Reshaping a minibinder against a bacterial FHA domain

The surface that the binder covered was made almost entirely of loops, with one glutamine contributed by a strand. It offered a run of glycines, several hydrophobic side chains and a scattering of polar and charged groups. It belonged to an FHA domain-containing protein from a Thermoleophilia bacterium, and the sequence used may represent just one domain. Nothing was tested at the bench: every structure and every effect on binding was a model's prediction.

The target sequence was: MHCTNCGHQNTEDANYCAKCGSYLVAESHTGTIAMPLPGVGRDPESHVPVEPSGGQGAALVIRSGGGRAGERFRINDKTTIGRSPSSDVFLDDITVSREHAVVYNDASSVRVEDRASLNGTFVNHERVEKCTLVHGDEIQIGKYKLTYLED

The starting binder, a 75-residue miniprotein, was: PPYEEVMAFLVVEDGRFFILLVDPNDRETTVAEGKYTEANRAELKALLRAAAKAEGGVDIKPMNDNFLTFRRPPQ

Predicted structure:
């Protein structure tokens, strides 16, 4: 499958281009992001890690920046984003503040909060201080563009 | 030729400012730098916009005081 933005050859299972992070045409692989196939078979009583809340859960995926398109970060109760090496989502570029933003995942919602960053945090092209995230939201932090995904 | 979108940032680090352009291929270019003071913040915001214009930028879109995008012919 070729990326329509940059021409890079991606696997048929790819949902996003490994080179530029652009969303690939989904018609070929809707609903299949499986690197590993479910190895547990179809037994309804099989109860491996795949059972409970289902697939990936809440995640951030880098779409572009630093040559890191496709990198995926699971969002836990508190997920830090910044240029600091201690950040959970470590974005090593001077356009990103050391402690740029935090994503909180509680029982009712996932939200991003800007931490007084120099260049701002943007959700769907709008500057935000705090914003509840929904599946498919695009997040801009410095030069990095990310997508928030839920399974 | 199709236009490309460029990000332009005013970054402050260790008392210095940098105006950076980031093209669609993730190439960063410093087009201005110097000493940063709070007194020159407004001039630096104007310099950020001027840098976009000097690059032949059109459709200049301010994202905040330190970040804008613009379009230009591919380099």
């Amino acid at each position: 499958m070729h990326c329509t933005n940059c021409g890079h050859q991606n696997t048929e299972d790819a949902n996003y281009c490994a080179k530029c992070g652009s969303y690939l045409v989904a018609e070929s692989h809707t609903g299949t992001i499986a690197m590993p196939l479910p190895g547990v078979g179809r037994d309804p009583e099989s109860h491996v890690p795949v059972e409970p809340s289902g697939g990936q859960g809440a995640a951030l995926v880098i779409r572009s920046g630093g040559g890191r398109a496709g990198e995926r970060f699971r969002i836990n109760d508190k997920t830090t984003i910044g240029r600091s090496p201690s950040s959970d989502v470590f974005l090593d570029d001077i356009t990103v503040s050391r402690e740029h933003a935090v994503v909180y995942n509680d029982a009712s919602s996932v939200r991003v909060e800007d931490r007084a960053s120099l260049n701002g945090t943007f959700v769907n092209h709008e500057r935000v201080e705090k914003c509840t995230l929904v599946h498919g939201d695009e997040i801009q932090i410095g030069k990095y563009k990310l997508t928030y995904l839920e399974d | 030729p199709p236009y490309e979108e460029v990000m332009a940032f005013l970054v402050v680090e260790d008392g210095r400012f940098f105006i950076l352009l980031v093209d669609p291929n993730d190439r960063e270019t410093t087009v201005a730098e110097g000493k940063y003071t709070e007194a020159n913040r407004a001039e630096l915001k104007a310099l950020l916009r001027a840098a976009a214009k000097a690059e032949g930028g059109v459709d200049i879109k301010p994202m905040n005081d330190n970040f804008l995008t613009f379009r230009r012919p591919p380099q």

A script chose the edits, and each candidate was built on and compared with the best binder so far, the working design. Edited residues always belonged to the binder, and the residues they touched to the target.

The first candidate carried p.Phe9Asn + p.Val11Leu, both in the binder's first strand. Phe9 had rested against the target's Thr95, Asn119, Gly142 and Lys143, and Val11 against Ile94 and Thr95. Predicted affinity fell sharply relative to the starting design. The binder could no longer be placed reliably. Trading a broad ring for a small amide may have emptied a central contact, though the leucine could also have contributed.

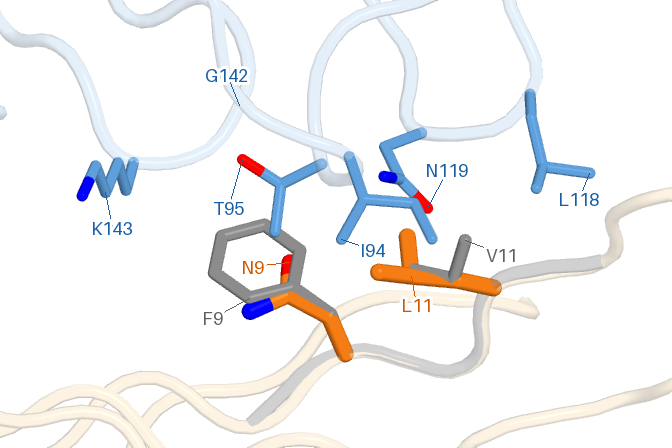
The p.Phe9Asn + p.Val11Leu variant is laid onto the earlier pose near Ile94, Thr95, Asn119 and Lys143, with old side chains gray, new ones orange and target residues blue. Here and below, any dashes link polar atoms that lie close in one sampled model; only those that persist from model to model count as bonds in the text.

Next came p.Phe18Gln + p.Glu28His. Phe18, in the second strand, had no lasting contact, while Glu28, in the third, formed a salt bridge with the target's Lys143 but sat near the like-charged Asp93. For binding, the pair was predicted to be beneficial, and it became the working design. The binder shifted, Gln18 grazed Ile94, and His28 hydrogen-bonded to Asp93 while lying against Lys143. Replacing repulsion with a hydrogen bond was a plausible explanation, but neither edit was tried alone.

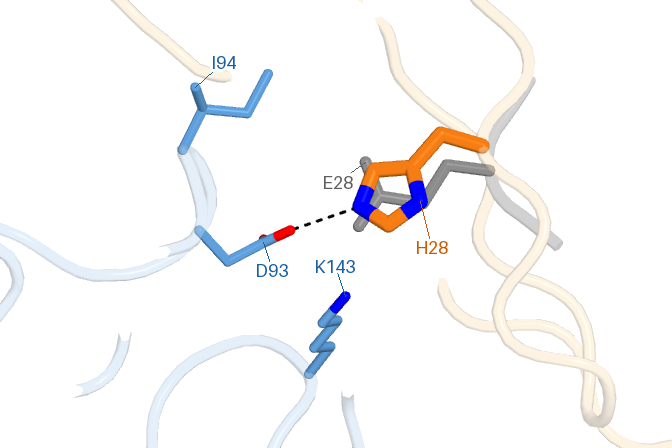
The p.Glu28His edit is shown with the target's Asp93, Ile94 and Lys143.

In p.Glu5Ala + p.Phe9Tyr, both edits fell in the first strand, where Glu5 only brushed the target's Lys145 and Phe9 lay among Thr95, Asn119, Gly142 and Lys143. Put simply, the binder was expected to stick far less tightly. No dependable pose emerged. Since Glu5 had touched so little, suspicion fell on the tyrosine's hydroxyl, which may have lacked room or a partner.

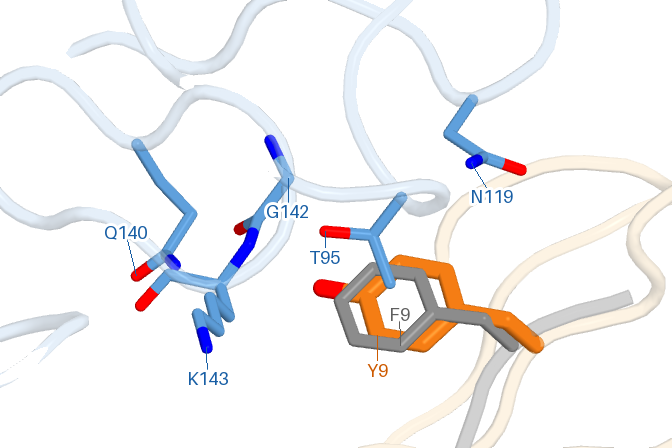
The p.Phe9Tyr edit is shown with the target's Thr95, Asn119, Gln140, Gly142 and Lys143.

The candidate p.Asp26Val + p.Asn66Val changed two polar residues. Asp26, in the third strand, made a salt bridge with the target's Lys143 and a hydrogen bond to the Gly66 backbone; the binder's Asn66, in a loop, lay against Leu118 and bonded to its backbone. Set against the working design, its modelled binding was far inferior. In an altered pose, Val26 held no lasting contact and Val66 leaned on Asn119. Valine could supply none of the lost polar bonds, although the cost could not be divided between the sites.

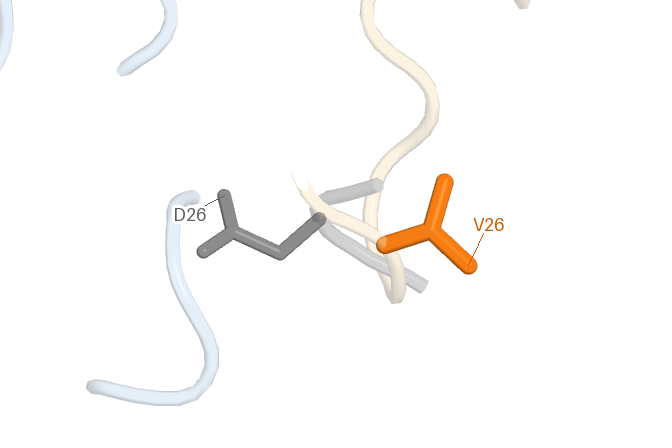
The p.Asp26Val edit is shown with the old binder laid onto the new pose, and no target residue is close enough to be drawn.

The single edit p.Met63Trp replaced a fourth-strand methionine that rested on the target's Phe122 and His125. Computed affinity was roughly maintained, and the working design stayed as it was. The binder moved, and tryptophan kept those partners while also reaching Gln140. The larger ring apparently fitted, but its extra reach brought no clear gain.

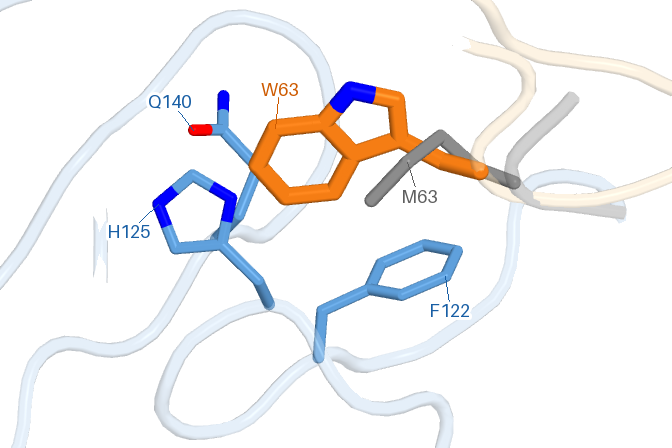
The p.Met63Trp edit is shown with the target's Phe122, His125 and Gln140.

With p.Glu13Gln, the change fell on a first-strand residue that formed a salt bridge with the target's Arg83. As far as predicted binding went, it was detrimental. The pose moved, and glutamine only skimmed Arg83 and Ile94. Because the two side chains are nearly the same shape, the missing negative charge was the likely cause.

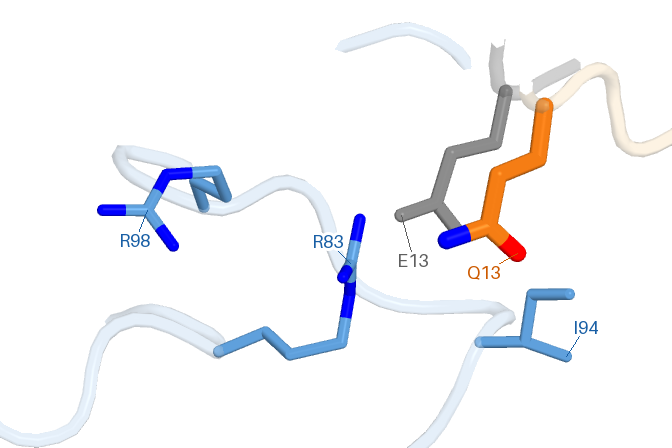
The p.Glu13Gln edit is shown with the target's Arg83, Ile94 and Arg98.

Then came p.Glu13Arg + p.Phe67Met, altering that partner of Arg83 and a fifth-strand ring that lay against the target's Phe122 and Gln140. In the model, these edits made the binder hold on much less tightly. It resettled with Arg13 against Ile94 and Met67 touching only Gln140. Both the salt bridge and an aromatic pairing with Phe122 had gone, and either loss could have mattered.

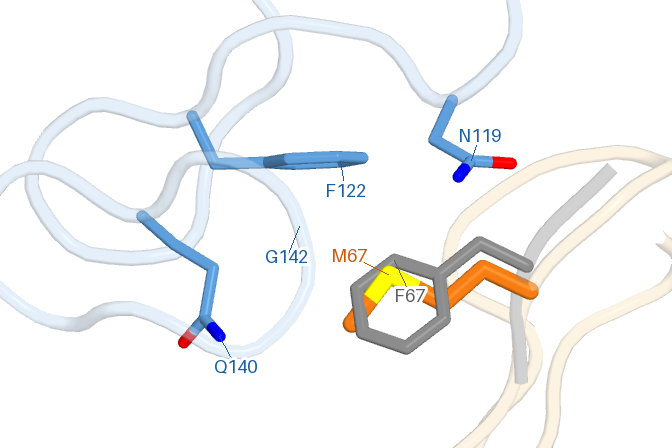
The p.Phe67Met edit is shown with the target's Asn119, Phe122, Gln140 and Gly142.

The following candidate, p.Glu13Ser + p.Leu20Phe, paired another change opposite Arg83 with one in the second strand, where Leu20 lightly touched the target's Ile94 and Thr95. Its predicted binding proved far inferior to the working design's. Ser13 found no stable partner, while Phe20 pressed on Ile94 and Thr95. As the binder shifted, His28 exchanged its hydrogen bond to Asp93 for one to Lys143, Asp26 stopped packing against Lys143, and Asn64 left Phe122. The bulkier ring may have displaced the binder, compounding the lost salt bridge.

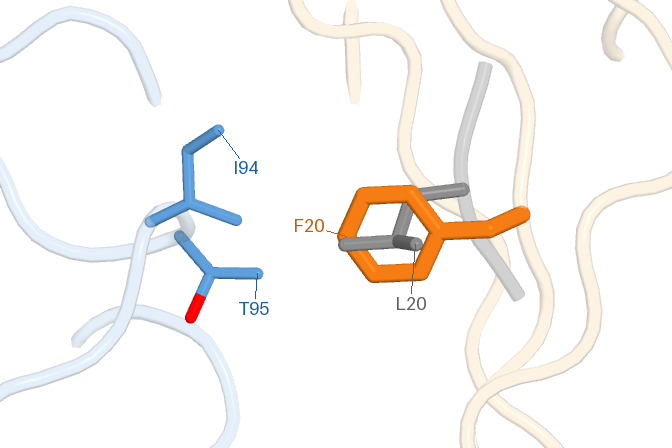
The p.Leu20Phe edit is shown with the target's Ile94 and Thr95.

In p.Phe9Tyr + p.Glu13Ser, the edits met the ring beside the target's Gly142 and Lys143 and the acid paired with Arg83. Modelled affinity decreased steeply. No credible pose was found. Ser13 had allowed a pose in the previous candidate, whereas both Tyr9 candidates lacked one, which again cast suspicion on the hydroxyl.

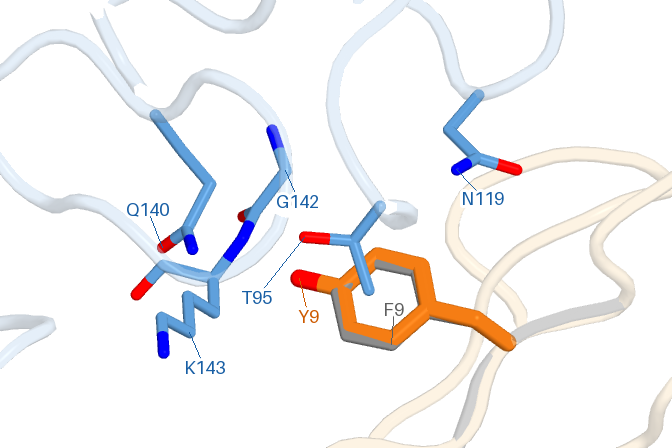
The variant containing p.Phe9Tyr is laid onto the earlier pose beside the target's Thr95, Asn119, Gly142 and Lys143.

The pair p.Pro1Ala + p.His28Ile changed the terminal proline, which had no regular contact, and the histidine that touched the target's Asp93 and Lys143. For binding, this was computed to be strongly detrimental. Ala1 stayed out of contact, and in a shifted pose Ile28 still met Lys143 but could not hydrogen-bond to Asp93. Together with the earlier glutamate, this suggested that the site preferred a side chain able to donate a hydrogen bond.

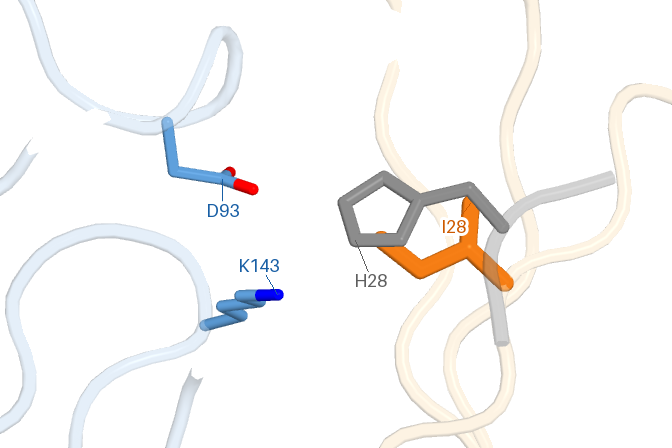
The p.His28Ile edit is shown with the target's Asp93 and Lys143.

The edit p.Phe9Thr came alone, replacing the ring that spanned the target's Thr95, Asn119, Gly142 and Lys143. In plain terms, the binder was predicted to grip far more weakly. Its position on the target became uncertain. Here the loss belonged to position 9 alone, probably because a short, polar side chain could not cover the same surface.

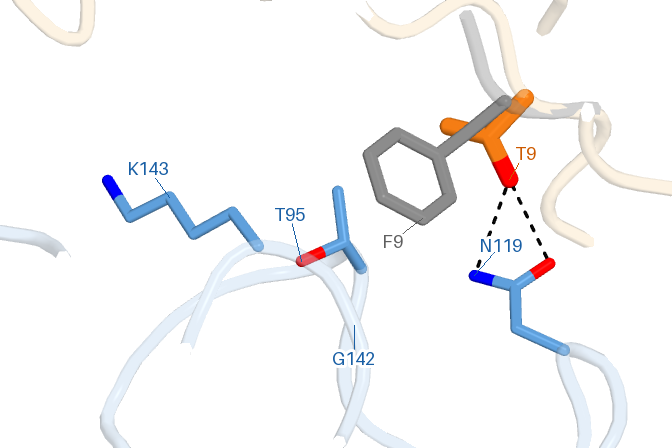
The p.Phe9Thr edit is shown with the target's Thr95, Asn119, Gly142 and Lys143.

The next candidate was p.Val12Leu + p.Asn64His. Val12, in the first strand, touched the target's Leu118; Asn64, in the fourth, lay against Asn119 and Phe122 and hydrogen-bonded to the Asn119 backbone. Beside the working design, its computed binding was much poorer. It gave no trustworthy pose. Both replacements were larger, so crowding was possible, but there were no contacts to confirm it.

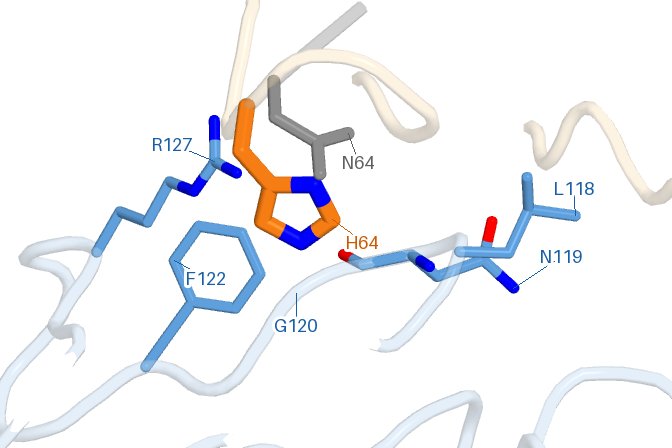
The variant containing p.Asn64His is laid onto the earlier pose beside the target's Leu118, Asn119, Phe122 and Arg127.

With p.Phe9Asp + p.Asn64Leu, the changes fell on two neighbours of the target's Asn119, one packing against it and the other also bonding to its backbone. Expected affinity dropped greatly. Once more the binder could not be placed with confidence. Losing the ring might have been enough, as it was with threonine, so little could be concluded about Leu64.

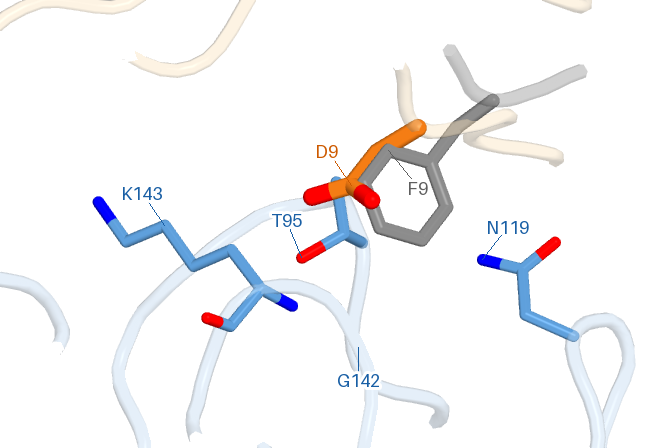
The variant containing p.Phe9Asp is laid onto the earlier pose beside the target's Thr95, Asn119, Gly142 and Lys143.

Then p.Asn64Ser was tried by itself, at the residue touching the target's Asn119 and Phe122. For predicted binding it was beneficial, and it was carried into the working design. The pose adjusted, and serine kept the hydrogen bond to the Asn119 backbone while now packing against Arg127. A shorter side chain may have let the binder settle more comfortably without giving up that bond.

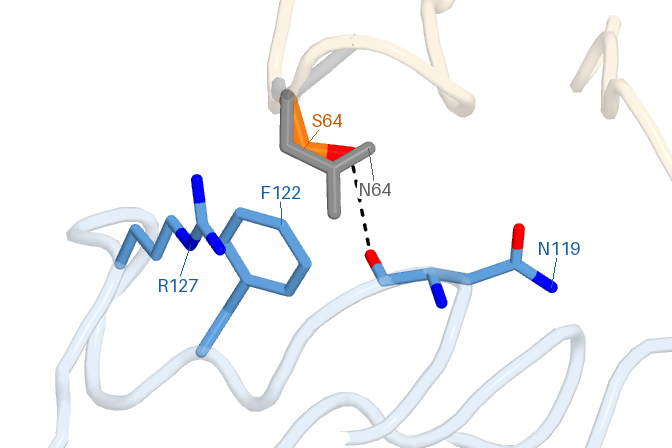
The p.Asn64Ser edit is shown with the old binder laid onto the new pose, beside the target's Asn119, Phe122 and Arg127.

The edit p.Met63Trp returned, now next to Ser64, with methionine still resting on the target's Phe122 and His125. Put simply, the binder was predicted to stick more tightly, and this became the working design. The pose changed and tryptophan again added Gln140, while Ser64 lost touch with Arg127. The smaller neighbour may have helped the ring settle, though the contacts did not explain why the same edit had earlier been neutral.

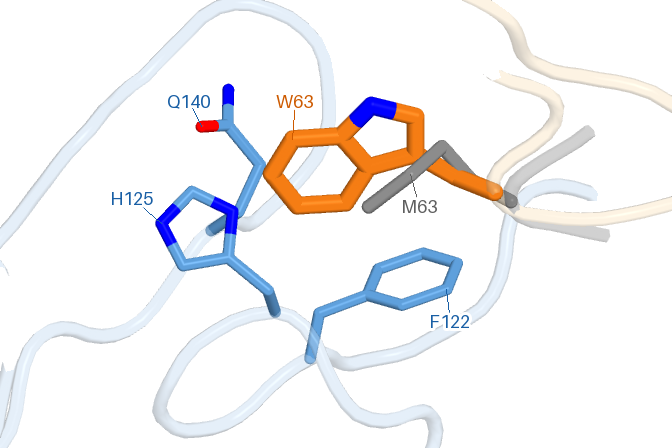
The p.Met63Trp edit is shown with the target's Phe122, His125 and Gln140.

The candidate p.Trp63Met + p.Asn66Phe reversed that edit, at the residue touching the target's Phe122, His125 and Gln140, and replaced the loop asparagine bonded to the Leu118 backbone. Its modelled binding was superior to the working design's, and it took over that role. Met63 gave up Gln140, Phe66 lay against Leu118, and contacts returned between Val12 and Leu118 and between Ser64 and Arg127. Only Phe66 separated this binder from the earlier Ser64 design, so hydrophobic cover of Leu118 probably outweighed the lost hydrogen bond.

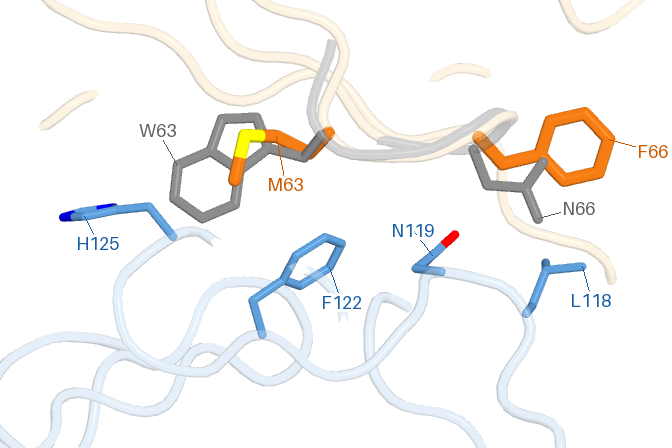
The p.Trp63Met + p.Asn66Phe edits are shown with the old binder laid onto the new pose, beside the target's Leu118, Asn119, Phe122 and His125.

Next, p.Ser64Tyr replaced the serine that bonded to the target's Asn119 backbone and touched Arg127. Predicted affinity decreased relative to the working design. Tyrosine spread across Leu118, Asn119, Gly120 and Arg127 and hydrogen-bonded to Arg127, but the backbone bond disappeared and Met63 lost His125. The wider contact apparently did not repay what it displaced.

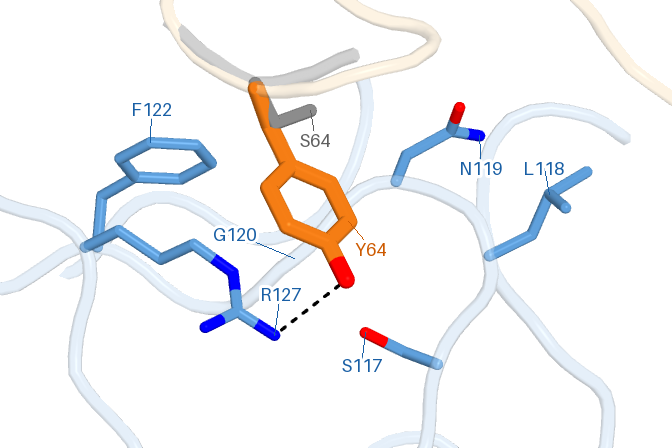
The p.Ser64Tyr edit is shown with the target's Leu118, Asn119, Gly120 and Arg127.

The edit p.Met63Val changed the side chain lying across the target's Phe122 and His125. As far as binding went, the model judged it severely detrimental. Valine reached only Phe122, and Ser64 lost contact with Arg127. It was probably too short for a patch that both methionine and tryptophan had spanned.

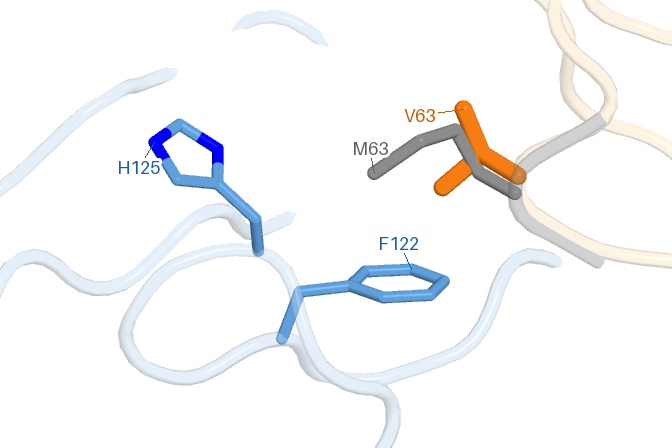
The p.Met63Val edit is shown with the target's Phe122 and His125.

The best design overall therefore carried p.Phe18Gln + p.Glu28His + p.Asn64Ser + p.Asn66Phe. It was predicted to bind far better than the starting binder, and its interface was modelled with confidence.

Its sequence was: PPYEEVMAFLVVEDGRFQILLVDPNDRHTTVAEGKYTEANRAELKALLRAAAKAEGGVDIKPMSDFFLTFRRPPQ

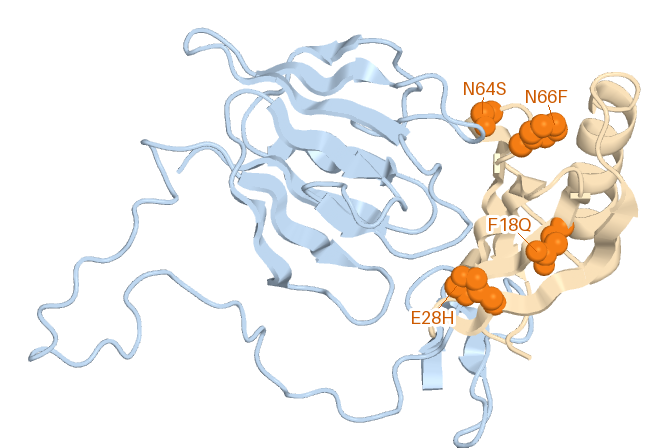
The final complex is shown with the target pale blue, the binder pale orange and the side chains that differ from the start as orange spheres.

What did this target want from a binder? Above all, the predictions favored phenylalanine at binder position 9, against the target's Thr95, Asn119, Gly142 and Lys143; every candidate that replaced it, even with tyrosine, lost a reliable pose. They also favored phenylalanine at 66 over the target's Leu118, and a long side chain, methionine or tryptophan, at 63 across Phe122 and His125. The binder's Met7 and Val22 against Lys143 were never varied, and its Val11, Val12 and Phe67 changed only alongside other edits, so the case for keeping those hydrophobic contacts was less direct.

Among polar residues, the predictions favored a small serine at binder position 64 that bonded to the target's Asn119 backbone, and glutamate at 13, although its salt bridge to Arg83 was not among the final model's contacts. On the evidence of paired edits, they also favored aspartate at 26 for the target's Lys143 and Gly66, and histidine at 28 for Asp93. They argued against shortening residue 63, adding bulk at 64, removing the acid at 13, or facing Asp93 with another acid or a purely hydrophobic side chain.